A binder for this ArsR/SmtB family metalloregulator, a transcription factor from Gammaproteobacteria, faces a chemically mixed site. Leucines and prolines lie among histidines, hydroxyls and charges of both signs, spread over helices, strands and loops. The problem is to cover the nonpolar parts without leaving buried polar groups short of partners.

The target sequence: MNQIDISPLALFKCLAQDTRLKTLLLLSEKGPLCVCDLTESLKLSQPKISRHLADLRACQLVTDERRGKWVYYHLNPALPHWVTSVLNTTLNNNSEYLGEALSQLCCATTCD

The starting binder, a nanobody of 112 residues: EVQLVESGGGLVQAGGSLRLSCVASGITLSDGLMAWYRQPPGNERDWVATIHSSWLAYADSVKGRFTVSRDNAKNTLYLQMNSLEPEDTATYYCWDFRYDIWGQGTLVTVSS

Modelled complex:
């Protein structure tokens, strides 16, 4: 997997949606998560989560990997450093934004 | 103060092996997102490998030859490099997502 190039406008257009931004930040913090983890964390239906994950994948912000019967999502490791810096800075300076989602995730059973 | 220090670089003949170490201080390296990058002479820094929790990813150019791992007891990230080629000649850097910090790098030179 080679490093990708994403324009600033493309990045921020993709992240200009509450669920997509929260999902990407959760993946950056927690690592691989499946749709069931995200439905528990964000309190949204599986079809809605799956649609936002598809949008994030189309933006090249996430990748997926099948592990047995489950698909796990992760921050795309090929993203350029300036993108990961935006995510890192957002996480470190906006703890309240993810606070409830993170607390709900820590109590959730991971997809096996 | 959070600091990353790479070591283990050196001169090696093609086909040889090296193990790089990245020792962290000021933080615990448990499950966080970390990666190895390399900068060949006169070129940009390229992604090599990523570890996040149990998830591993590799650039196509190193897949099957390089292995990233983490030893939490020693607070150290490793890159095992096998079957080295002259094209692997670069300064290798470890990187931590949470703190957005790089080590100073360790030079690997692979001679034919």

Every structure and binding outcome here comes from computation, and none from measurement. Residues are numbered sequentially along each chain, without an antibody numbering scheme. Each step is compared with the parent sequence, meaning the best design up to that point.

The first step makes two swaps in the binder's CDR2, histidine 52 to glycine and tyrosine 58 to arginine. For this pair, predicted binding to the target is far lower. In the parent, His52 rests against the target's Ser28, Lys30, Gly31 and His74, and hydrogen-bonds to His74 and the Gly31 backbone, while Tyr58 only grazes the target's Met1. The variant cannot be placed reliably, so its contacts are unknown. Losing the well-connected histidine is a plausible cause, but the two swaps cannot be separated. The starting design remains the parent.

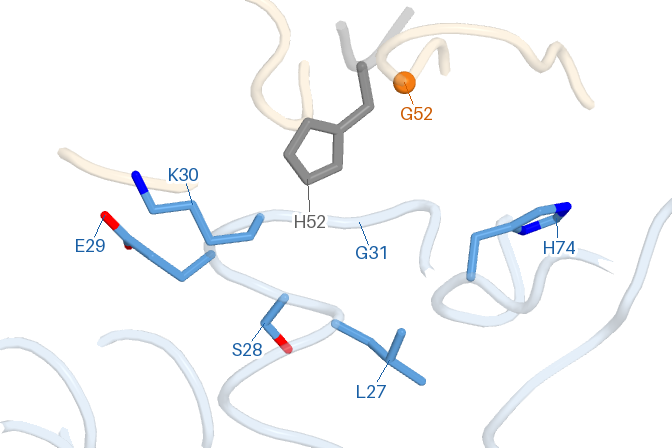
Histidine 52 to glycine near target residues Leu27 to Gly31 and His74, with the old side chain in gray, the new one in orange and the target's residues in blue. Only one of the repeated predictions is pictured each time, with dashes for its possible hydrogen bonds; the text follows the consensus of the predictions, so the two can differ.

The next step changes serine 54 to threonine, also in CDR2. Bearing this swap, the binder is predicted to bind with about the same strength. Both residues hydrogen-bond to Arg67 on a target strand. The hydroxyl is preserved and the added methyl appears to contribute little, so Ser54 stays.

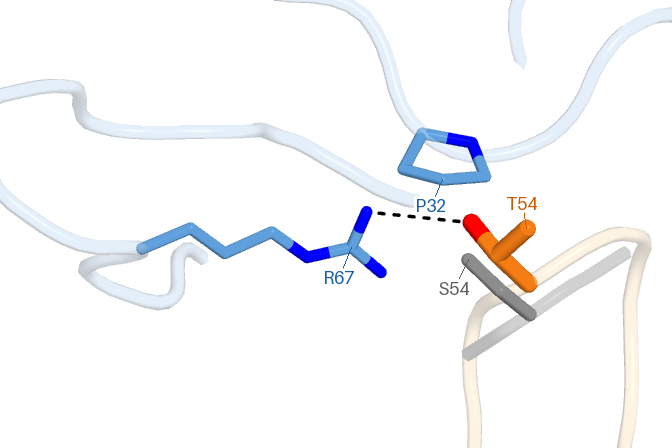
Serine 54 to threonine, with the target's Pro32 and Arg67.

In CDR3, the takeaway for phenylalanine 97 to tyrosine is that predicted binding holds roughly steady. Phe97 lies against the target's helical residues Ser28, Thr84, Leu87, Asn88 and Leu91, and its backbone hydrogen-bonds to Asn88. Tyrosine adds hydrogen bonds to Ser28 and the Asn88 backbone but gives up Leu91. The polar gain may simply offset the nonpolar loss, and the parent is unchanged.

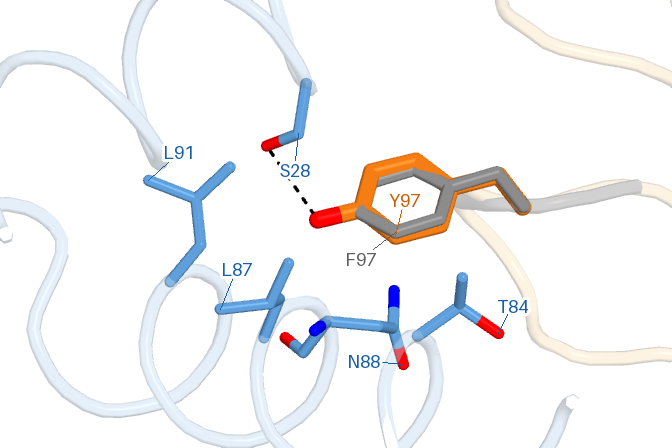
Phenylalanine 97 to tyrosine, with the target's Ser28, Thr84, Leu87, Asn88 and Leu91.

Serine 53 to arginine, in CDR2, comes out as affinity-enhancing in the prediction. Ser53 only brushes the target's Lys30 and Pro32. Arginine reaches far enough to hydrogen-bond to the Lys30 backbone and lie against Pro32, although the binder's His52 loses its packing on Lys30. A long side chain with a donor at its tip seems to suit this spot, where a helix ends and backbone carbonyls are likely to be free. Arg53 enters the parent sequence.

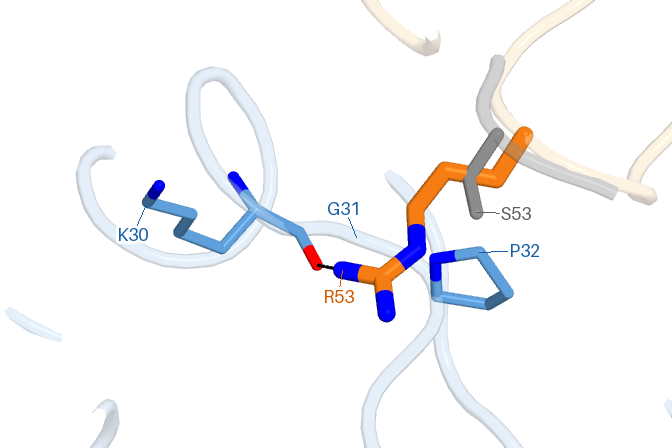
Serine 53 to arginine, with the target's Lys30, Gly31 and Pro32.

Swapping tyrosine 99 to leucine in CDR3 is expected to leave an about equally good binder. Either side chain makes only glancing contact with the target's Asn88, which suggests a peripheral position. The binder's Arg53 picks up a hydrogen bond to the target's Glu29 backbone, with no evident benefit. Tyr99 is retained.

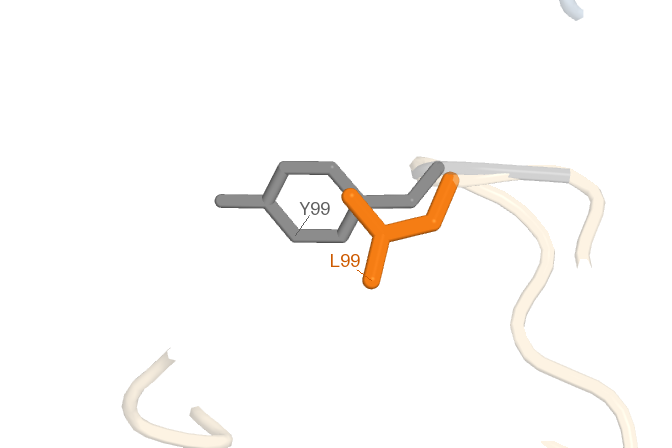
Tyrosine 99 to leucine, with no target residue near enough to be drawn.

Phenylalanine 97 to tyrosine returns, now in the parent that carries Arg53. Predicted binding is again about level. Tyrosine makes the same new hydrogen bonds to the target's Ser28 and Asn88 backbone, but this time loses both Leu87 and Leu91, and the binder's Arg98 loses its backbone bond to Asn88. Extra hydrogen bonds need not help when they come at the expense of other contacts. Phe97 stays.

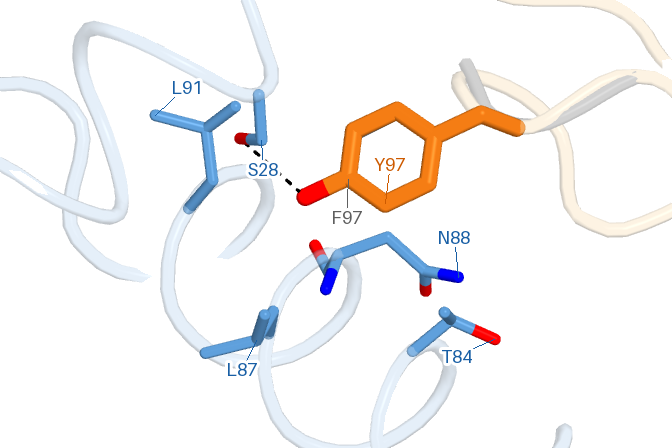
Phenylalanine 97 to tyrosine in the Arg53 background, with the target's Ser28, Thr84, Leu87, Asn88 and Leu91.

With leucine 33 to methionine in CDR1, the binder is predicted to bind the target more strongly. Leu33 rests on the target's His74, whereas Met33 rests on the neighbouring Leu75. An unbranched, flexible side chain may fit better against this nonpolar strand residue. The contacts explain the gain only in part, since the binder also loses the bond from Ser54 to the target's Arg67 and the packing of Ala57 on the target's Pro77. Met33 is carried forward.

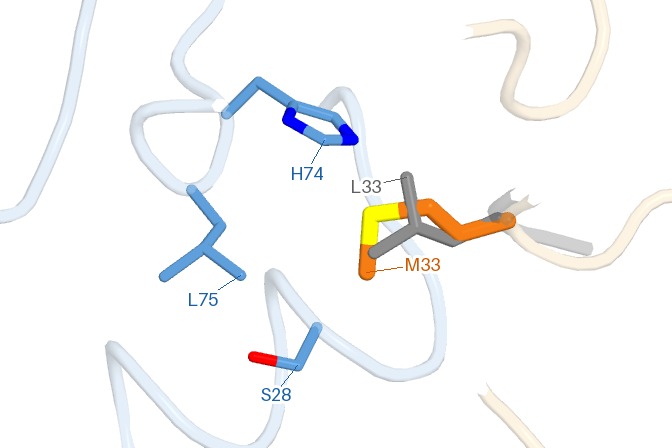
Leucine 33 to methionine, with the target's Ser28, His74 and Leu75.

The following step pairs glycine 32 to arginine in CDR1 with tryptophan 55 to tyrosine in CDR2. The takeaway is that predicted binding improves. Binder position 32 has no lasting target contact before or after. Tyr55 keeps the tryptophan's packing on the target's Pro32, His74 and Pro77, and hydrogen-bonds to Thr63 in place of Glu65.

Elsewhere, the binder's Met33 gains contact with the target's Ser28 and His74, and the Ser54 backbone bonds to the target's Arg67. The binder's Arg98 loses its backbone bond to Asn88, and its Trp102 leaves the target's His81. The smaller ring may let the loops settle closer, or Arg32 may act indirectly, so neither swap can take the credit alone. Both join the parent sequence.

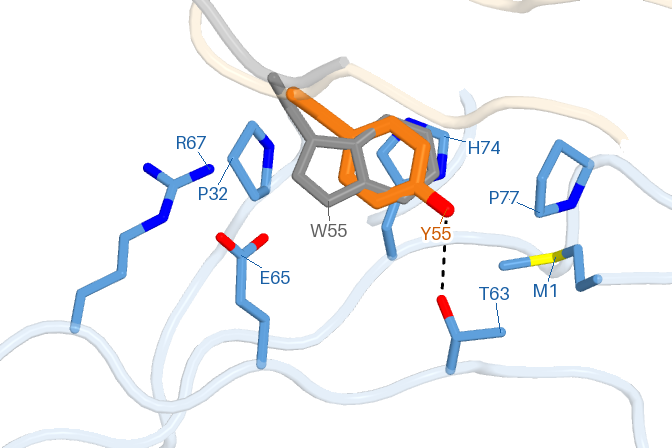
Tryptophan 55 to tyrosine, with the target's Met1, Pro32, Thr63, Glu65, Arg67, His74 and Pro77.

Tryptophan 95 to leucine, at the base of CDR3, is predicted to be strongly affinity-lowering. Trp95 covers His81 and Thr84 on a target helix, while leucine hardly reaches His81. The binder's Phe97 also comes away from the target's Ser28 and Leu87, and its framework Trp47 from the target's Ala78. The broad indole probably both fills space and helps position the residues around it. The swap is dropped.

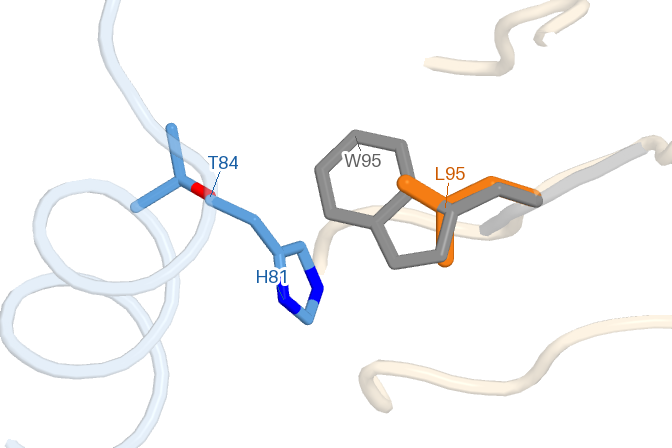
Tryptophan 95 to leucine, with the target's His81 and Thr84.

Swapping alanine 59 to methionine in CDR2 should leave predicted binding much as it is. Alanine skims the target's Met1, and methionine skims Met1 and Asn2. Added length buys no real packing against this chain end, which may well be mobile. Ala59 stays.

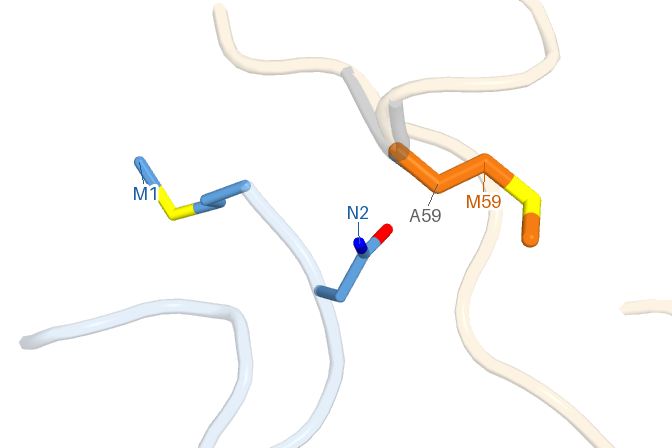
Alanine 59 to methionine, with the target's Met1 and Asn2.

For tyrosine 58 to glycine, next door, predicted binding is about steady. In this parent, Tyr58 makes a backbone-to-backbone hydrogen bond with the target's Met1, which fades to a faint touch with glycine. Neither that bond nor the ring appears essential. This also suggests that losing the tyrosine ring was not the trouble in the first step, though the arginine that replaced it could have been. The parent keeps Tyr58.

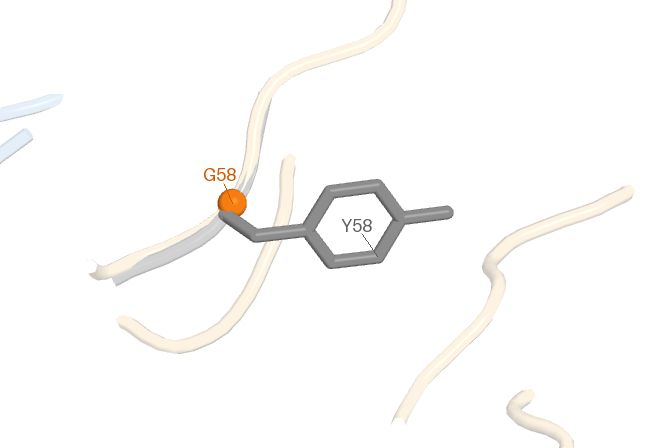
Tyrosine 58 to glycine, with no target residue within drawing range.

Bearing tryptophan 95 to phenylalanine, the binder is predicted to bind much less strongly. Phenylalanine keeps the contact with the target's His81 but not with Thr84. The binder's Phe97 gains the target's Leu75 while losing Leu87 and Leu91. As with leucine, a smaller residue uncovers Thr84 and disturbs Phe97, so aromatic character alone seems insufficient. Trp95 remains.

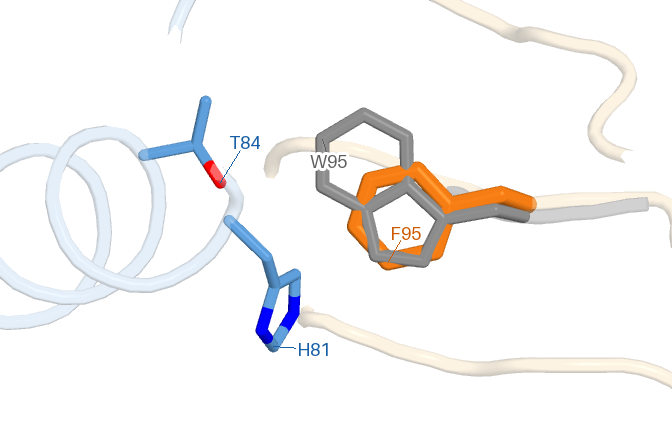
Tryptophan 95 to phenylalanine, with the target's His81 and Thr84.

The takeaway for aspartate 100 to asparagine, in CDR3, is that computed binding holds about steady. The amide hydrogen-bonds to the target's His81 just as the carboxylate does, and the binder's Trp102 regains contact with that histidine. The negative charge therefore looks dispensable. The parent is unchanged.

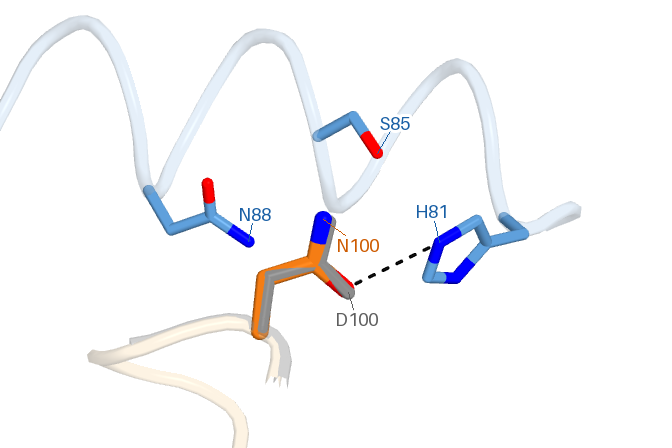
Aspartate 100 to asparagine, with the target's His81, Ser85 and Asn88.

Tyrosine 55 to threonine is modelled as sharply affinity-lowering. Threonine still touches the target's His74 and finds a hydrogen bond to Arg67, but it loses Pro32, Pro77 and the bond to Thr63. The binder's Met33 and His52 both lose hold of His74. New packing by its Ala57 on the target's Pro77, and by Asp100 and Trp102 on His81, does not compensate. A short side chain apparently cannot span the two prolines, and Tyr55 is kept.

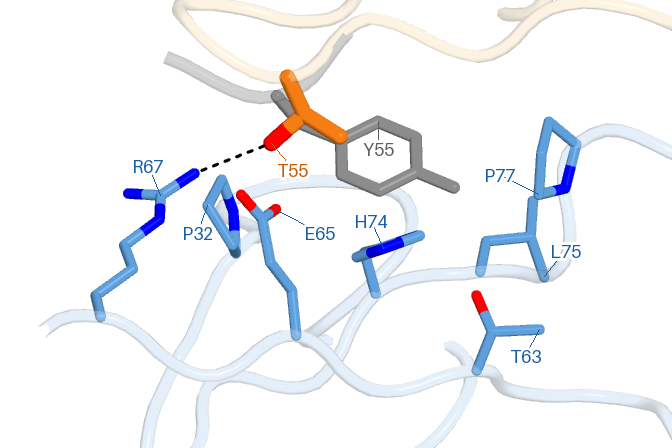
Tyrosine 55 to threonine, with the target's Pro32, Thr63, Glu65, Arg67, His74, Leu75 and Pro77.

Swapping tyrosine 55 to glutamate together with arginine 98 to threonine in CDR3 is expected to leave a far weaker binder. In the parent, Arg98 forms a salt bridge with the target's Glu29, lies along Leu91, and hydrogen-bonds to Asn92 and the Leu91 backbone. No dependable binding geometry emerges for the variant. Threonine cannot make that salt bridge, and glutamate removes the ring while bringing negative charge near the target's Glu65. Either could be responsible, and neither is kept.

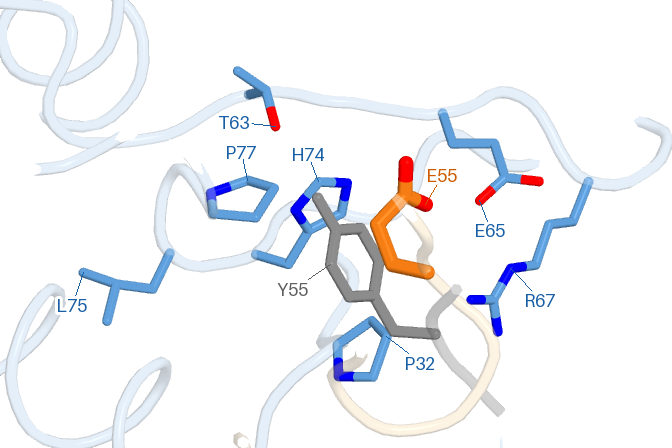
Tyrosine 55 to glutamate, with the target's Pro32, Thr63, Glu65, Arg67, His74, Leu75 and Pro77.

For tyrosine 55 to asparagine, predicted binding is far lower. Asparagine touches and hydrogen-bonds to the target's His74, but loses both prolines and Thr63. The binder's Met33 comes off Ser28 and His74, and its Trp47 off Pro77. The binder gains contacts from Trp47 to Gln3, Thr50 to the Pro77 backbone and Arg53 to Pro32, without recovering. As with threonine, a new hydrogen bond seems a poor substitute for ring packing. The parent stands.

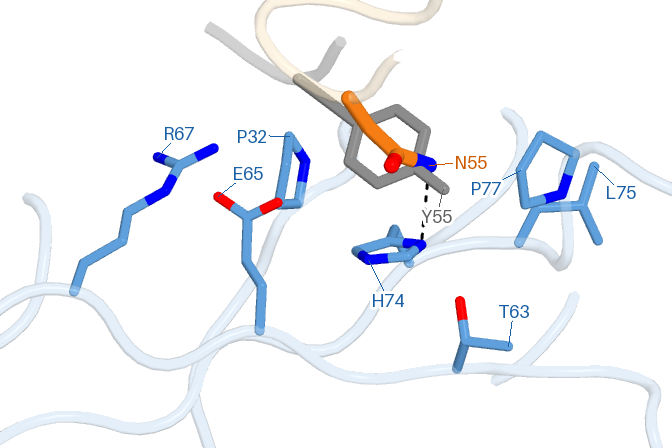
Tyrosine 55 to asparagine, with the target's Pro32, Thr63, Glu65, Arg67, His74, Leu75 and Pro77.

Bearing tyrosine 58 to isoleucine and phenylalanine 97 to isoleucine, the binder is predicted to bind far less strongly. Its placement is too uncertain to show what becomes of the Tyr58 bond to the target's Met1 or the Phe97 packing from Ser28 to Leu91. Because position 58 tolerates glycine, suspicion falls on replacing the flat ring at 97 with a shorter, branched side chain, but no variant isolates that swap. Both are discarded.

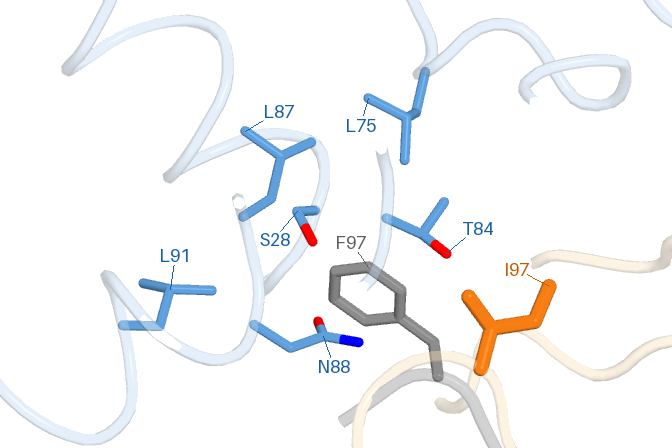
Phenylalanine 97 to isoleucine, with the target's Ser28, Leu75, Thr84, Leu87, Asn88 and Leu91.

The best design overall carries glycine 32 to arginine, leucine 33 to methionine, serine 53 to arginine and tryptophan 55 to tyrosine. Its predicted binding is far better than that of the starting design, and its interface is modelled with confidence.

Its sequence: EVQLVESGGGLVQAGGSLRLSCVASGITLSDRMMAWYRQPPGNERDWVATIHRSYLAYADSVKGRFTVSRDNAKNTLYLQMNSLEPEDTATYYCWDFRYDIWGQGTLVTVSS

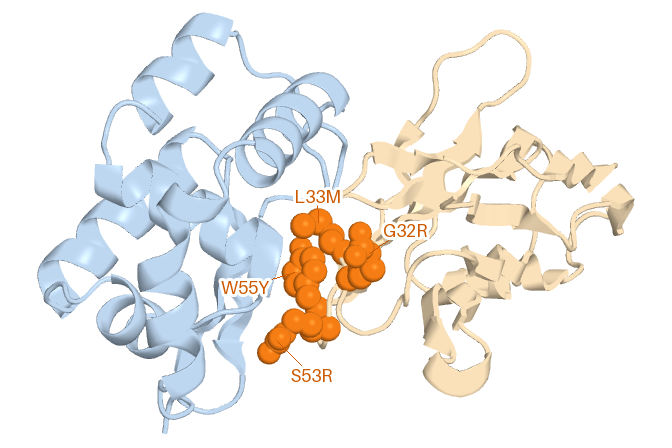
The whole final complex, with the target in pale blue, the binder in pale orange and the side chains that differ from the start as orange spheres.

The predictions favor a binder anchored by aromatic side chains. They call for tryptophan at binder position 95, over the target's His81 and Thr84, and phenylalanine or tyrosine at 97, against Ser28 and the helix bearing Asn88. At 55 they favor a ring that spans the target's Pro32, His74 and Pro77, with tyrosine in the best design. Around these anchors they prefer flexible methionine at 33, beside the target's Leu75, and arginine at 53, reaching the backbone around Lys30 and Gly31. The binder's His52, bonded to His74, and Arg98, paired with Glu29, look worth keeping, though each is changed only alongside another swap.

The modelled interface accepts conservative polar swaps at binder positions 54 and 100, and is indifferent to the single swaps tried at 58, 59 and 99. What the predictions warn against is shrinking Trp95 or replacing the ring at 55 with a short polar side chain, even one that makes a new hydrogen bond.